# Recognizing a mixed polar and nonpolar surface: a nanobody against an SRPBCC family protein

A surface that interleaves hydrocarbon with charged and hydroxyl groups is awkward to recognize. A binder must cover the nonpolar patches without stripping water from polar neighbors and leaving them unpaired. The site considered here, a stretch of strands and loops on an SRPBCC family protein from Paracoccaceae, poses this problem to a nanobody. All structures are computer models, and all binding effects are predictions drawn from them, not measurements.

Target sequence: MKFSNRVDVALPADQLFEQLTDIPALERAAMKKGVVMHRLDSLPEKGAGMSWDVGFRLRGKPRQMIVDVARYEAPARIDYCGTSSGFELTLVLEFTALAPRRSRMATLLEIKPRTLGGRLLLQSARLGRANLDRRYDERIKSFLRDLESRAA

Starting nanobody: QVQLQESGGGLEQPGGSLRLSCATSGVFIEVITMGWYRQAPGKQRELVATFLGAGRIVYADFVEGRFTISRDNAKNTVYLQMNGLRPEDTAVYYCHARVIHRGTGLIGAYWGQGTQVTVSS

The predicted pose of the binder on its target:
């Protein structure tokens, strides 16, 4: 199951990339939303191989995921991979300069089942696909608006 | 019950070599990540090398091509070939694994007891 969108942002592409890869700020923002993150790597610089053990709640149930950065090409692209018991996730973020103070972020989220139960859940979710697509777009845009307000 | 058992540590001269191994035991588990961390006295534990999901490999920058991680999937065993050893490589080396427990679907994190690597100055 795939989700994608494109969002134009009133920031230079390199600045947008830097804000979206400000790891301490992302970790703090996640904790405010009740997401528990434990860093697993000790890399001195940002890059591929950054990794976290992530705990969160989904519809009231506790969930866990291992998240790692599979590809890191500043300032143009970053790929995240997430692994949980039922699912494997890939999130690709690409950044394109449109003008000196304007850029586009393209996102692609792919969700693959790891279990029969996960497969059945994704098949069920396709029945509400249009609603899920709308919520995905809204979540990405809301996140970016929050980011832009902090940059101001 | 998941258990990690390291072996292969010891004393070496600068420029020498060691091979560490770590076996993961347990029933109804799937190993997702498996690799090596180290901790020198007075320092924080730091990544050395690990397999991530989908078989990707990461090395810390300080490895500088001197160490090679490998695995035997049939034995749930990971190896670290350490070449060109330096005094600053002196540390306790720990095996770490993240596994999915099939019965619960929960992710567990497990550490071995560690194996000492000492490189004389």
């Amino acid at each position: 199951m795939k989700f994608s969108n494109r969002v134009d942002v009133a920031l230079p592409a390199d600045q947008l990339f830097e804000q979206l890869t400000d790891i301490p700020a992302l970790e703090r923002a996640a904790m405010k939303k009740g997401v528990v993150m434990h860093r697993l790597d000790s890399l001195p610089e940002k890059g591929a191989g950054m990794s976290w053990d992530v705990g969160f709640r989904l519809r009231g149930k506790p969930r866990q995921m291992i998240v790692d950065v599979a590809r890191y090409e500043a300032p143009a692209r970053i790929d995240y991979c997430g692994t949980s018991s039922g699912f494997e996730l890939t999130l690709v973020l690409e950044f394109t300069a449109l003008a000196p103070r304007r850029s586009r972020m393209a996102t692609l989220l792919e969700i693959k089942p790891r279990t029969l139960g996960g497969r059945l859940l994704l098949q069920s979710a396709r029945l509400g696909r249009a609603n899920l697509d709308r919520r995905y777009d809204e979540r990405i845009k809301s996140f970016l608006r929050d980011l832009e307000s902090r940059a101001a | 019950q998941v258990q990690l058992q390291e072996s292969g540590g010891g004393l070496e001269q600068p420029g020498g070599s060691l091979r560490l191994s770590c076996a993961t035991s347990g029933v109804f588990i799937e190993v997702i990540t498996m690799g090596w961390y180290r901790q020198a006295p007075g320092k924080q534990r730091e990544l050395v090398a690990t397999f991530l999901g989908a078989g990707r490999i990461v090395y810390a920058d300080f490895v500088e091509g001197r160490f090679t991680i490998s695995r035997d999937n049939a034995k749930n065993t990971v190896y670290l070939q350490m070449n060109g050893l330096r005094p600053e490589d002196t540390a306790v080396y720990y095996c770490h694994a993240r596994v999915i427990h099939r019965g619960t679907g929960l992710i567990g994190a497990y550490w071995g007891q560690g194996t000492q690597v000492t490189v004389s100055s």

Residues are numbered sequentially along each chain, without an antibody numbering scheme. Changes are always in the binder. Each variant is made from the running best, initially the starting nanobody, and compared with it.

## 1. Positions 32, 52 and 106

Changing isoleucine 32 to glutamate, leucine 52 to phenylalanine and leucine 106 to phenylalanine weakens the modelled interaction. Originally, Ile32 in CDR1 rests against target Ile66 and Thr83, Leu52 in CDR2 meets target Asp68, and Leu106 in CDR3 grazes target Gln64. The variant cannot be placed reliably. A carboxylate beside Ile66 could be costly, but the three effects cannot be separated.

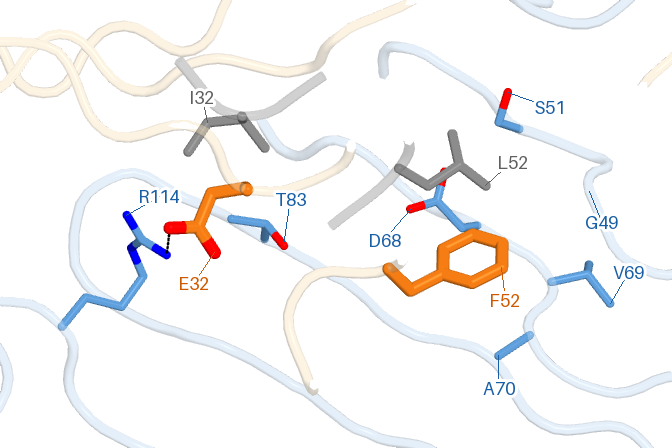
Ile32 to glutamate and Leu52 to phenylalanine near target Asp68, Ala70 and Thr83, with old side chains gray, new ones orange and target residues blue. Each close-up shows one of several predicted models, with close polar atoms joined by dashes; a bond that most other predictions lack is treated as absent in the text.

## 2. Positions 32, 52 and 107

Isoleucine 32 to glutamine, leucine 52 to proline and isoleucine 107 to glutamine are together predicted to be deleterious. In the running best, Ile107 of CDR3 lies across target Gln64, Met65 and Ile66, and its backbone hydrogen-bonds to Gln64. No dependable complex emerges for the variant. The amides may cover nonpolar surface poorly, or proline may distort CDR2.

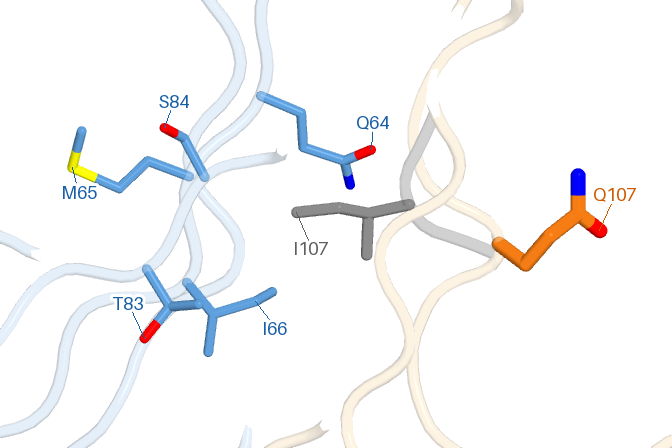
Ile107 to glutamine, beside target Gln64, Met65 and Ile66.

## 3. Positions 53, 100 and 102

With glycine 53 to alanine, isoleucine 100 to alanine and arginine 102 to alanine, the modelled interaction gets weaker. Beforehand, Gly53 in CDR2 skims target Asp68, while in CDR3 Ile100 leans on target Ser85 and Arg102 has no regular partner. The new binding geometry is uncertain. Shortening Ile100 removes the clearest contact, although the other changes may contribute.

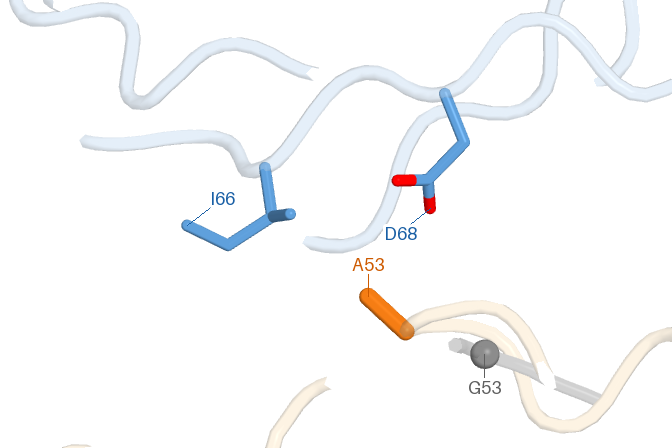
Gly53 to alanine, near target Ile66 and Asp68.

## 4. Position 33

Threonine 33 to tryptophan is predicted to be beneficial. The CDR1 threonine has no persistent contact, whereas tryptophan hydrogen-bonds to target Asp68. Its indole NH is a suitable donor for a carboxylate, and the longer reach plausibly explains the gain. This variant becomes the running best.

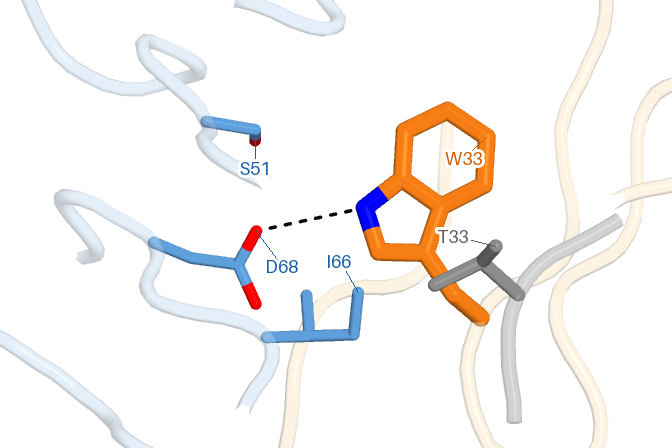
Thr33 to tryptophan, with target Ser51, Ile66 and Asp68.

## 5. Position 106

Leucine 106 to methionine leaves the modelled interaction essentially unchanged. Both side chains only brush target Gln64, so exchanging one medium-sized nonpolar group for another seems to matter little at this margin. Leu106 stays.

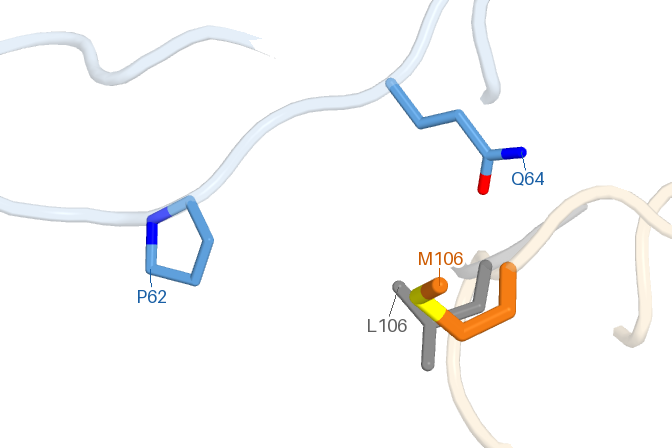
Leu106 to methionine, near target Pro62 and Gln64.

## 6. Position 105

The modelled interaction gets weaker on changing glycine 105 to arginine. This CDR3 glycine lightly touches target Ser85, to which its backbone hydrogen-bonds in the starting design. With arginine, the model settles on no trustworthy arrangement. The loop may need glycine's backbone freedom or lack room for a long side chain.

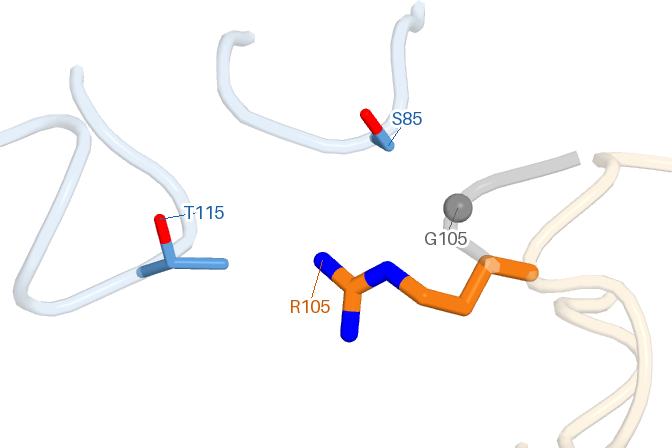
Gly105 to arginine, near target Ser85 and Thr115.

## 7. Position 52

Leucine 52 to phenylalanine, now made alone, is predicted to be deleterious. Leucine fits against target Asp68 and Ala70, but the aromatic variant has no well-defined placement. A broad, rigid ring probably suits this spot less well than a branched chain. The change may therefore have contributed to the result of variant 1.

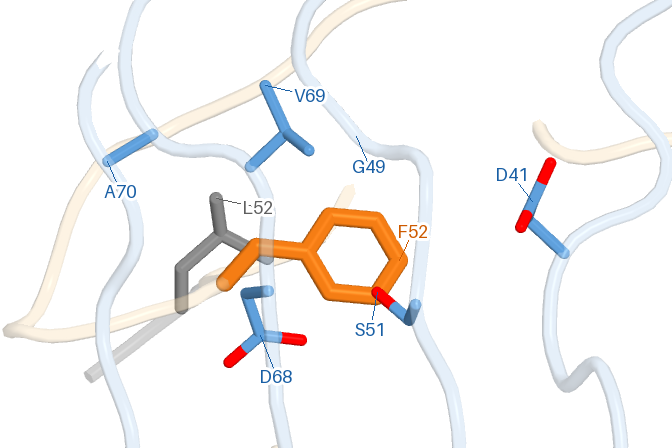
Leu52 to phenylalanine, laid onto the earlier design's pose near target Asp68, Val69 and Ala70.

## 8. Positions 32, 100 and 107

Combining isoleucine 32 to tyrosine, isoleucine 100 to leucine and isoleucine 107 to valine makes the modelled interaction much weaker. In the running best, these isoleucines contact the target at Thr83, at Ser85, and at Gln64 and Ile66, respectively. The variant's orientation is unresolved. All the replacements keep substantial nonpolar surface, which suggests that shape matters at one or more of these positions.

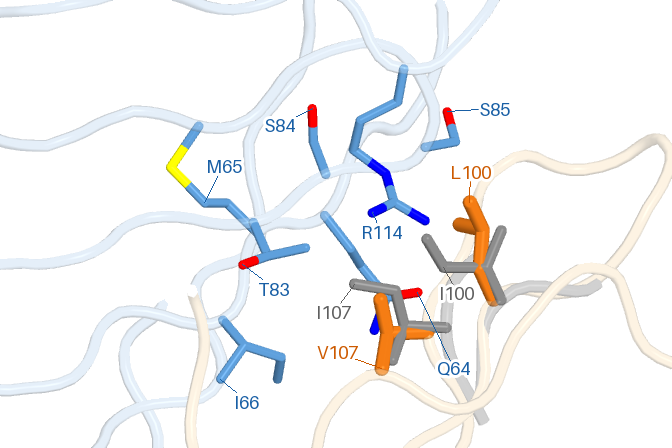
Ile107 to valine and Ile100 to leucine, laid onto the earlier design's pose near target Gln64, Ile66 and Ser85.

## 9. Position 53

Glycine 53 to asparagine is predicted to be neutral. Glycine makes only glancing contact with target Asp68, Thr83 and Glu88, while asparagine hydrogen-bonds to target Thr83 and the backbone of Cys81. However, binder Trp33 loses its bond to Asp68, and binder Leu47 and Arg98 lose their packing on target Leu43 and Leu40, respectively. Gains and losses appear to cancel, and Gly53 is retained.

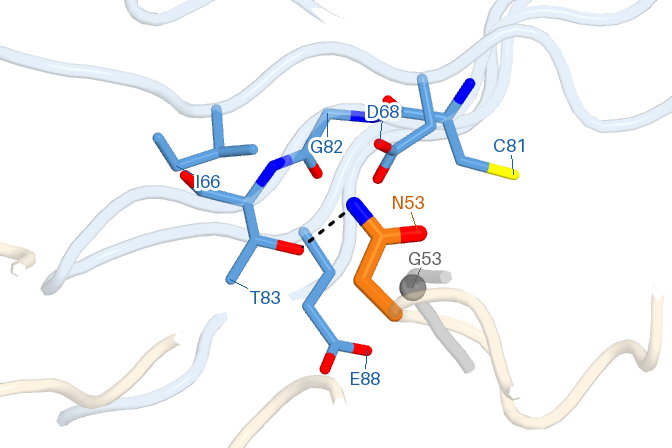
Gly53 to asparagine, among target Asp68, Cys81, Thr83 and Glu88.

## 10. Position 30

A much weaker modelled interaction follows from glutamate 30 to phenylalanine. The CDR1 glutamate forms a salt bridge with Arg114 on a target loop. Phenylalanine cannot supply that charge pairing, and no convincing complex is found. The salt bridge likely helps orient the nanobody.

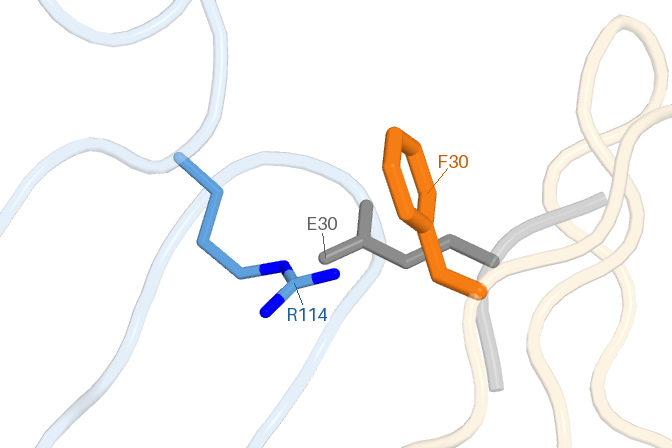
Glu30 to phenylalanine, opposite target Arg114.

## 11. Position 98

Arginine 98 to asparagine is predicted to be strongly deleterious. This CDR3 arginine does two jobs: it packs against target Leu40, Asp53 and Ile66, and it forms a salt bridge with Asp53. The asparagine variant cannot be positioned with confidence. A short amide gives up both charge and hydrocarbon surface, so this result alone does not show which matters more.

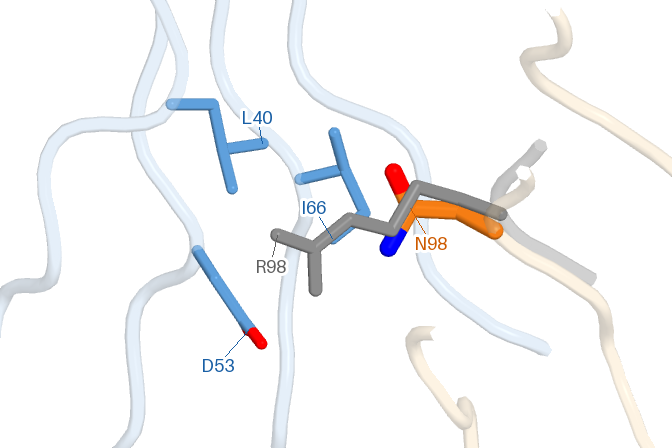
Arg98 to asparagine, with target Leu40, Asp53 and Ile66.

## 12. Position 53

Changing glycine 53 to tyrosine greatly weakens the modelled interaction. Glycine sits just within reach of target Asp68, Thr83 and Glu88, and with tyrosine the binding mode becomes unclear. Since asparagine is tolerated, the likely difficulty is fitting a large ring into this space.

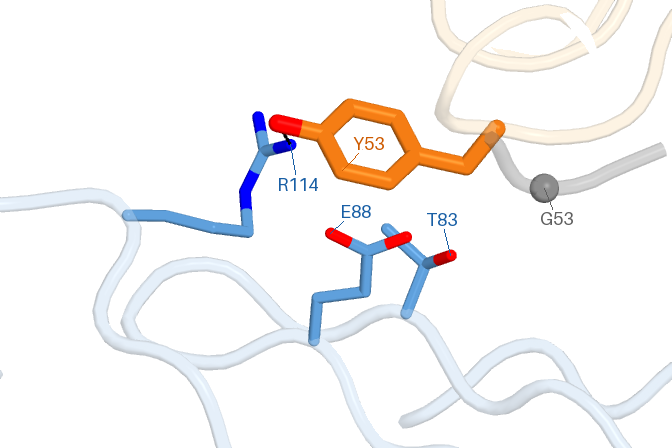
Gly53 to tyrosine, near target Thr83, Glu88 and Arg114.

## 13. Positions 33, 98 and 101

With tryptophan 33 to threonine, arginine 98 to valine and histidine 101 to tyrosine, the modelled interaction gets much stronger. Val98 keeps the packing on target Leu40 and Ile66 but gives up the Asp53 salt bridge. Thr33 only skims target Asp68, without tryptophan's hydrogen bond. Position 101 in CDR3 has no lasting contact before or after.

The interface also shifts. Binder Ile32 and Ile100 gain packing on target Ile66, and binder Ala54 on target Glu88. Binder Tyr37, Arg45 and Val58 lose their respective contacts with target Leu40, Ser42 and Gly49.

Read alongside the asparagine result, this suggests that position 98 needs nonpolar surface more than charge, though no single change can be credited. This variant is the new running best, with all three changes carried forward.

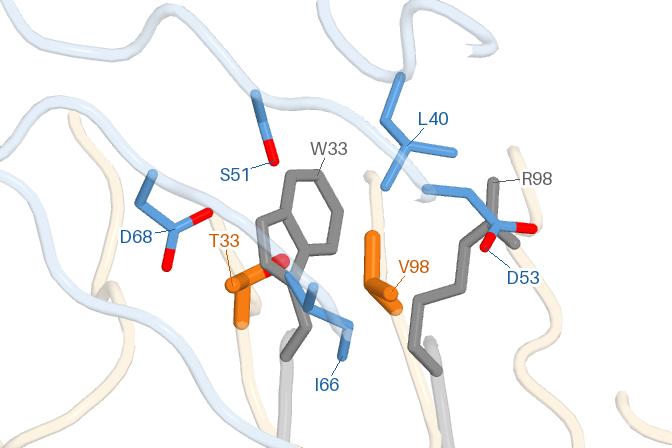
Arg98 to valine and Trp33 to threonine, with target Leu40, Asp53, Ile66 and Asp68.

## 14. Position 109

Alanine 109 to lysine is predicted to be markedly deleterious. The CDR3 alanine hardly reaches target Leu40, and lysine does pack against it. Yet binder Ile100 loses contact with target Thr83 and Ser84, and binder Ile107 with target Met65. The longer chain seems to gain its own contact by displacing the rest of the loop.

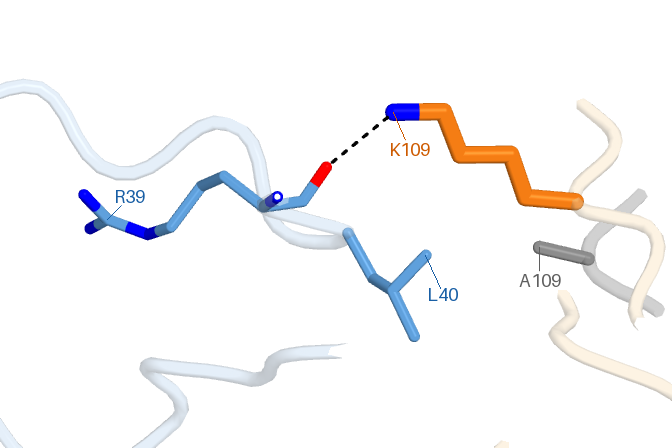
Ala109 to lysine, beside target Arg39 and Leu40.

## 15. Positions 33, 53 and 58

The modelled interaction is far weaker after threonine 33 to leucine, glycine 53 to leucine and valine 58 to isoleucine. Leu53 keeps the backbone hydrogen bond that Gly53 now makes to target Asp68, and packs widely over target Ile66 to Asp68 and Cys81 to Thr83. Leu33 makes only slight contacts, and Ile58 in CDR2 meets target Ala48 as valine does.

Meanwhile, binder Ile32, Leu52 and Ala54 lose their packing on target Thr83, Ala70 and Glu88, respectively. The added bulk may prop the surfaces apart, although Leu53 is not tested alone.

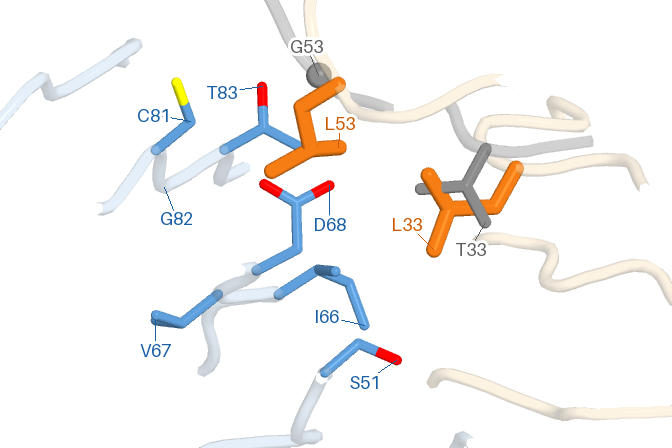
Gly53 to leucine and Thr33 to leucine, with target Ile66, Asp68, Cys81 and Thr83.

## 16. Position 34

Methionine 34 to glutamine strengthens the modelled interaction. Neither side chain at this CDR1 position holds a contact with the target, but framework Tyr37 of the binder gains a hydrogen bond to the backbone of target Ser42. The effect is presumably indirect, and the contacts do not reveal its mechanism. The Gln34 variant becomes the running best.

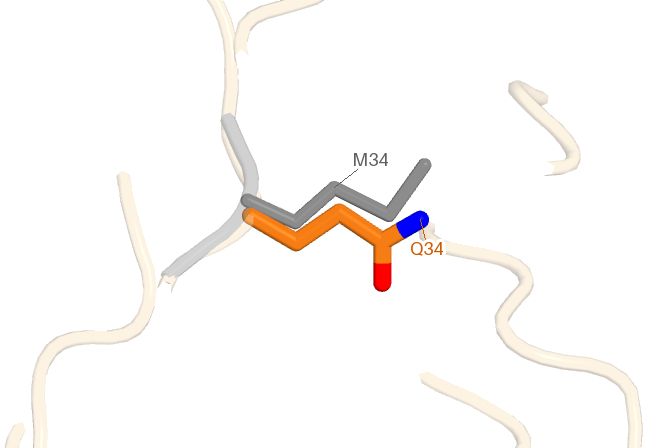
Met34 to glutamine, with no target residue close enough to be drawn.

## 17. Positions 33, 53 and 54

Threonine 33 to isoleucine, glycine 53 to proline and alanine 54 to serine are jointly predicted to be highly deleterious. Proline, which lacks a backbone NH, packs on target Ile66 but loses glycine's hydrogen bond to Asp68. Ser54 only grazes target Cys81 and Glu88, where alanine packs on the latter, and Ile33 trades a faint contact with target Asp68 for one with Ser51.

Binder Val98 and Ile100 also come away from Ile66, and binder Ile32 from target Thr83. The disturbance evidently spreads beyond CDR2, but it cannot be assigned to one change.

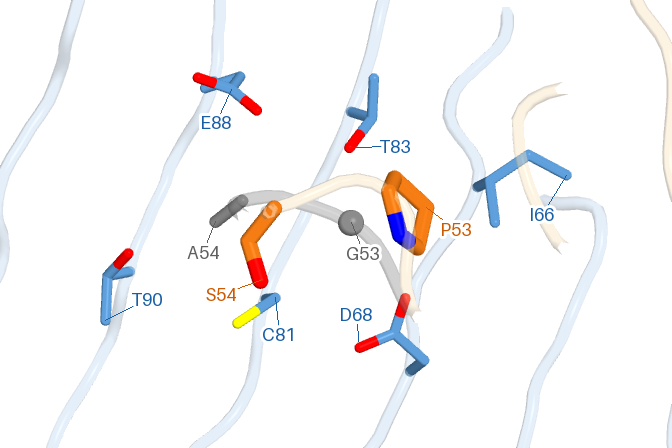
Gly53 to proline and Ala54 to serine, with target Ile66, Asp68, Cys81 and Glu88.

## 18. Position 30

Glutamate 30 to aspartate has no appreciable effect on the modelled interaction. The shorter acid still forms the salt bridge with target Arg114. Set against the phenylalanine result, this suggests that the charge matters more than the exact length. Glu30 is kept.

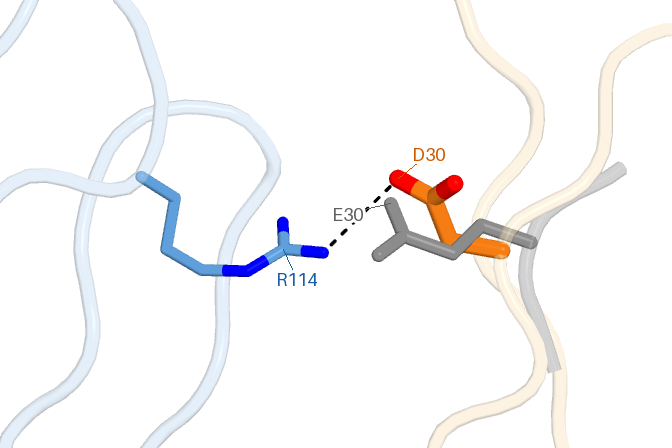
Glu30 to aspartate, opposite target Arg114.

## The final design and what the target asks of a binder

The best design overall is variant 16. It differs from the start by arginine 98 to valine, histidine 101 to tyrosine and methionine 34 to glutamine. Its modelled interaction is much stronger than the starting one, and its interface is predicted with confidence.

Final nanobody: QVQLQESGGGLEQPGGSLRLSCATSGVFIEVITQGWYRQAPGKQRELVATFLGAGRIVYADFVEGRFTISRDNAKNTVYLQMNGLRPEDTAVYYCHAVVIYRGTGLIGAYWGQGTQVTVSS

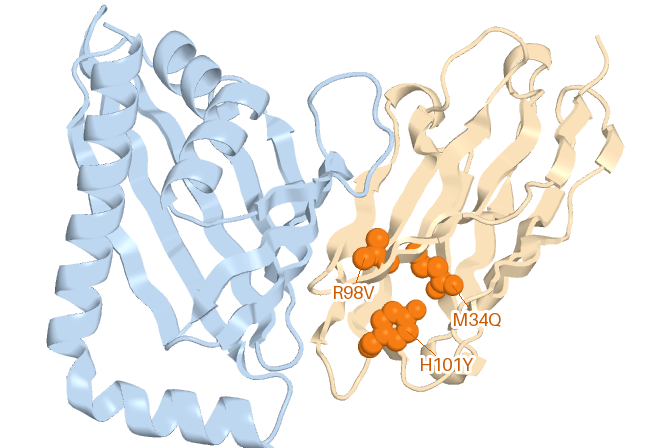
The whole final complex, with the target pale blue, the binder pale orange and side chains that differ from the start as orange spheres.

The predictions favor branched aliphatic side chains around target Ile66. Binder Ile32, Val98, Ile100 and Ile107 all converge on it, with Val98 also covering target Leu40. Alongside them, binder Leu52 and Val58 pack on target Ala70.

Polar pairings complete the fit. The models prefer an acid at binder position 30 for target Arg114, and they place the backbone of binder Gly53 against target Asp68 and binder Arg56 in a salt bridge with target Asp79. Binder Tyr37 and His96 hydrogen-bond to the target backbone at Ser42 and Leu40, respectively, though Arg56, Tyr37 and His96 are never varied. Glutamine is favored at binder position 34 despite making no direct contact.

The predictions disfavor phenylalanine at binder positions 30 and 52, tyrosine at 53, asparagine at 98, and long basic side chains in place of Gly105 or Ala109. A new contact is worth little if it dislodges established ones, and the models favor a binder whose loops stay closely seated around target Ile66.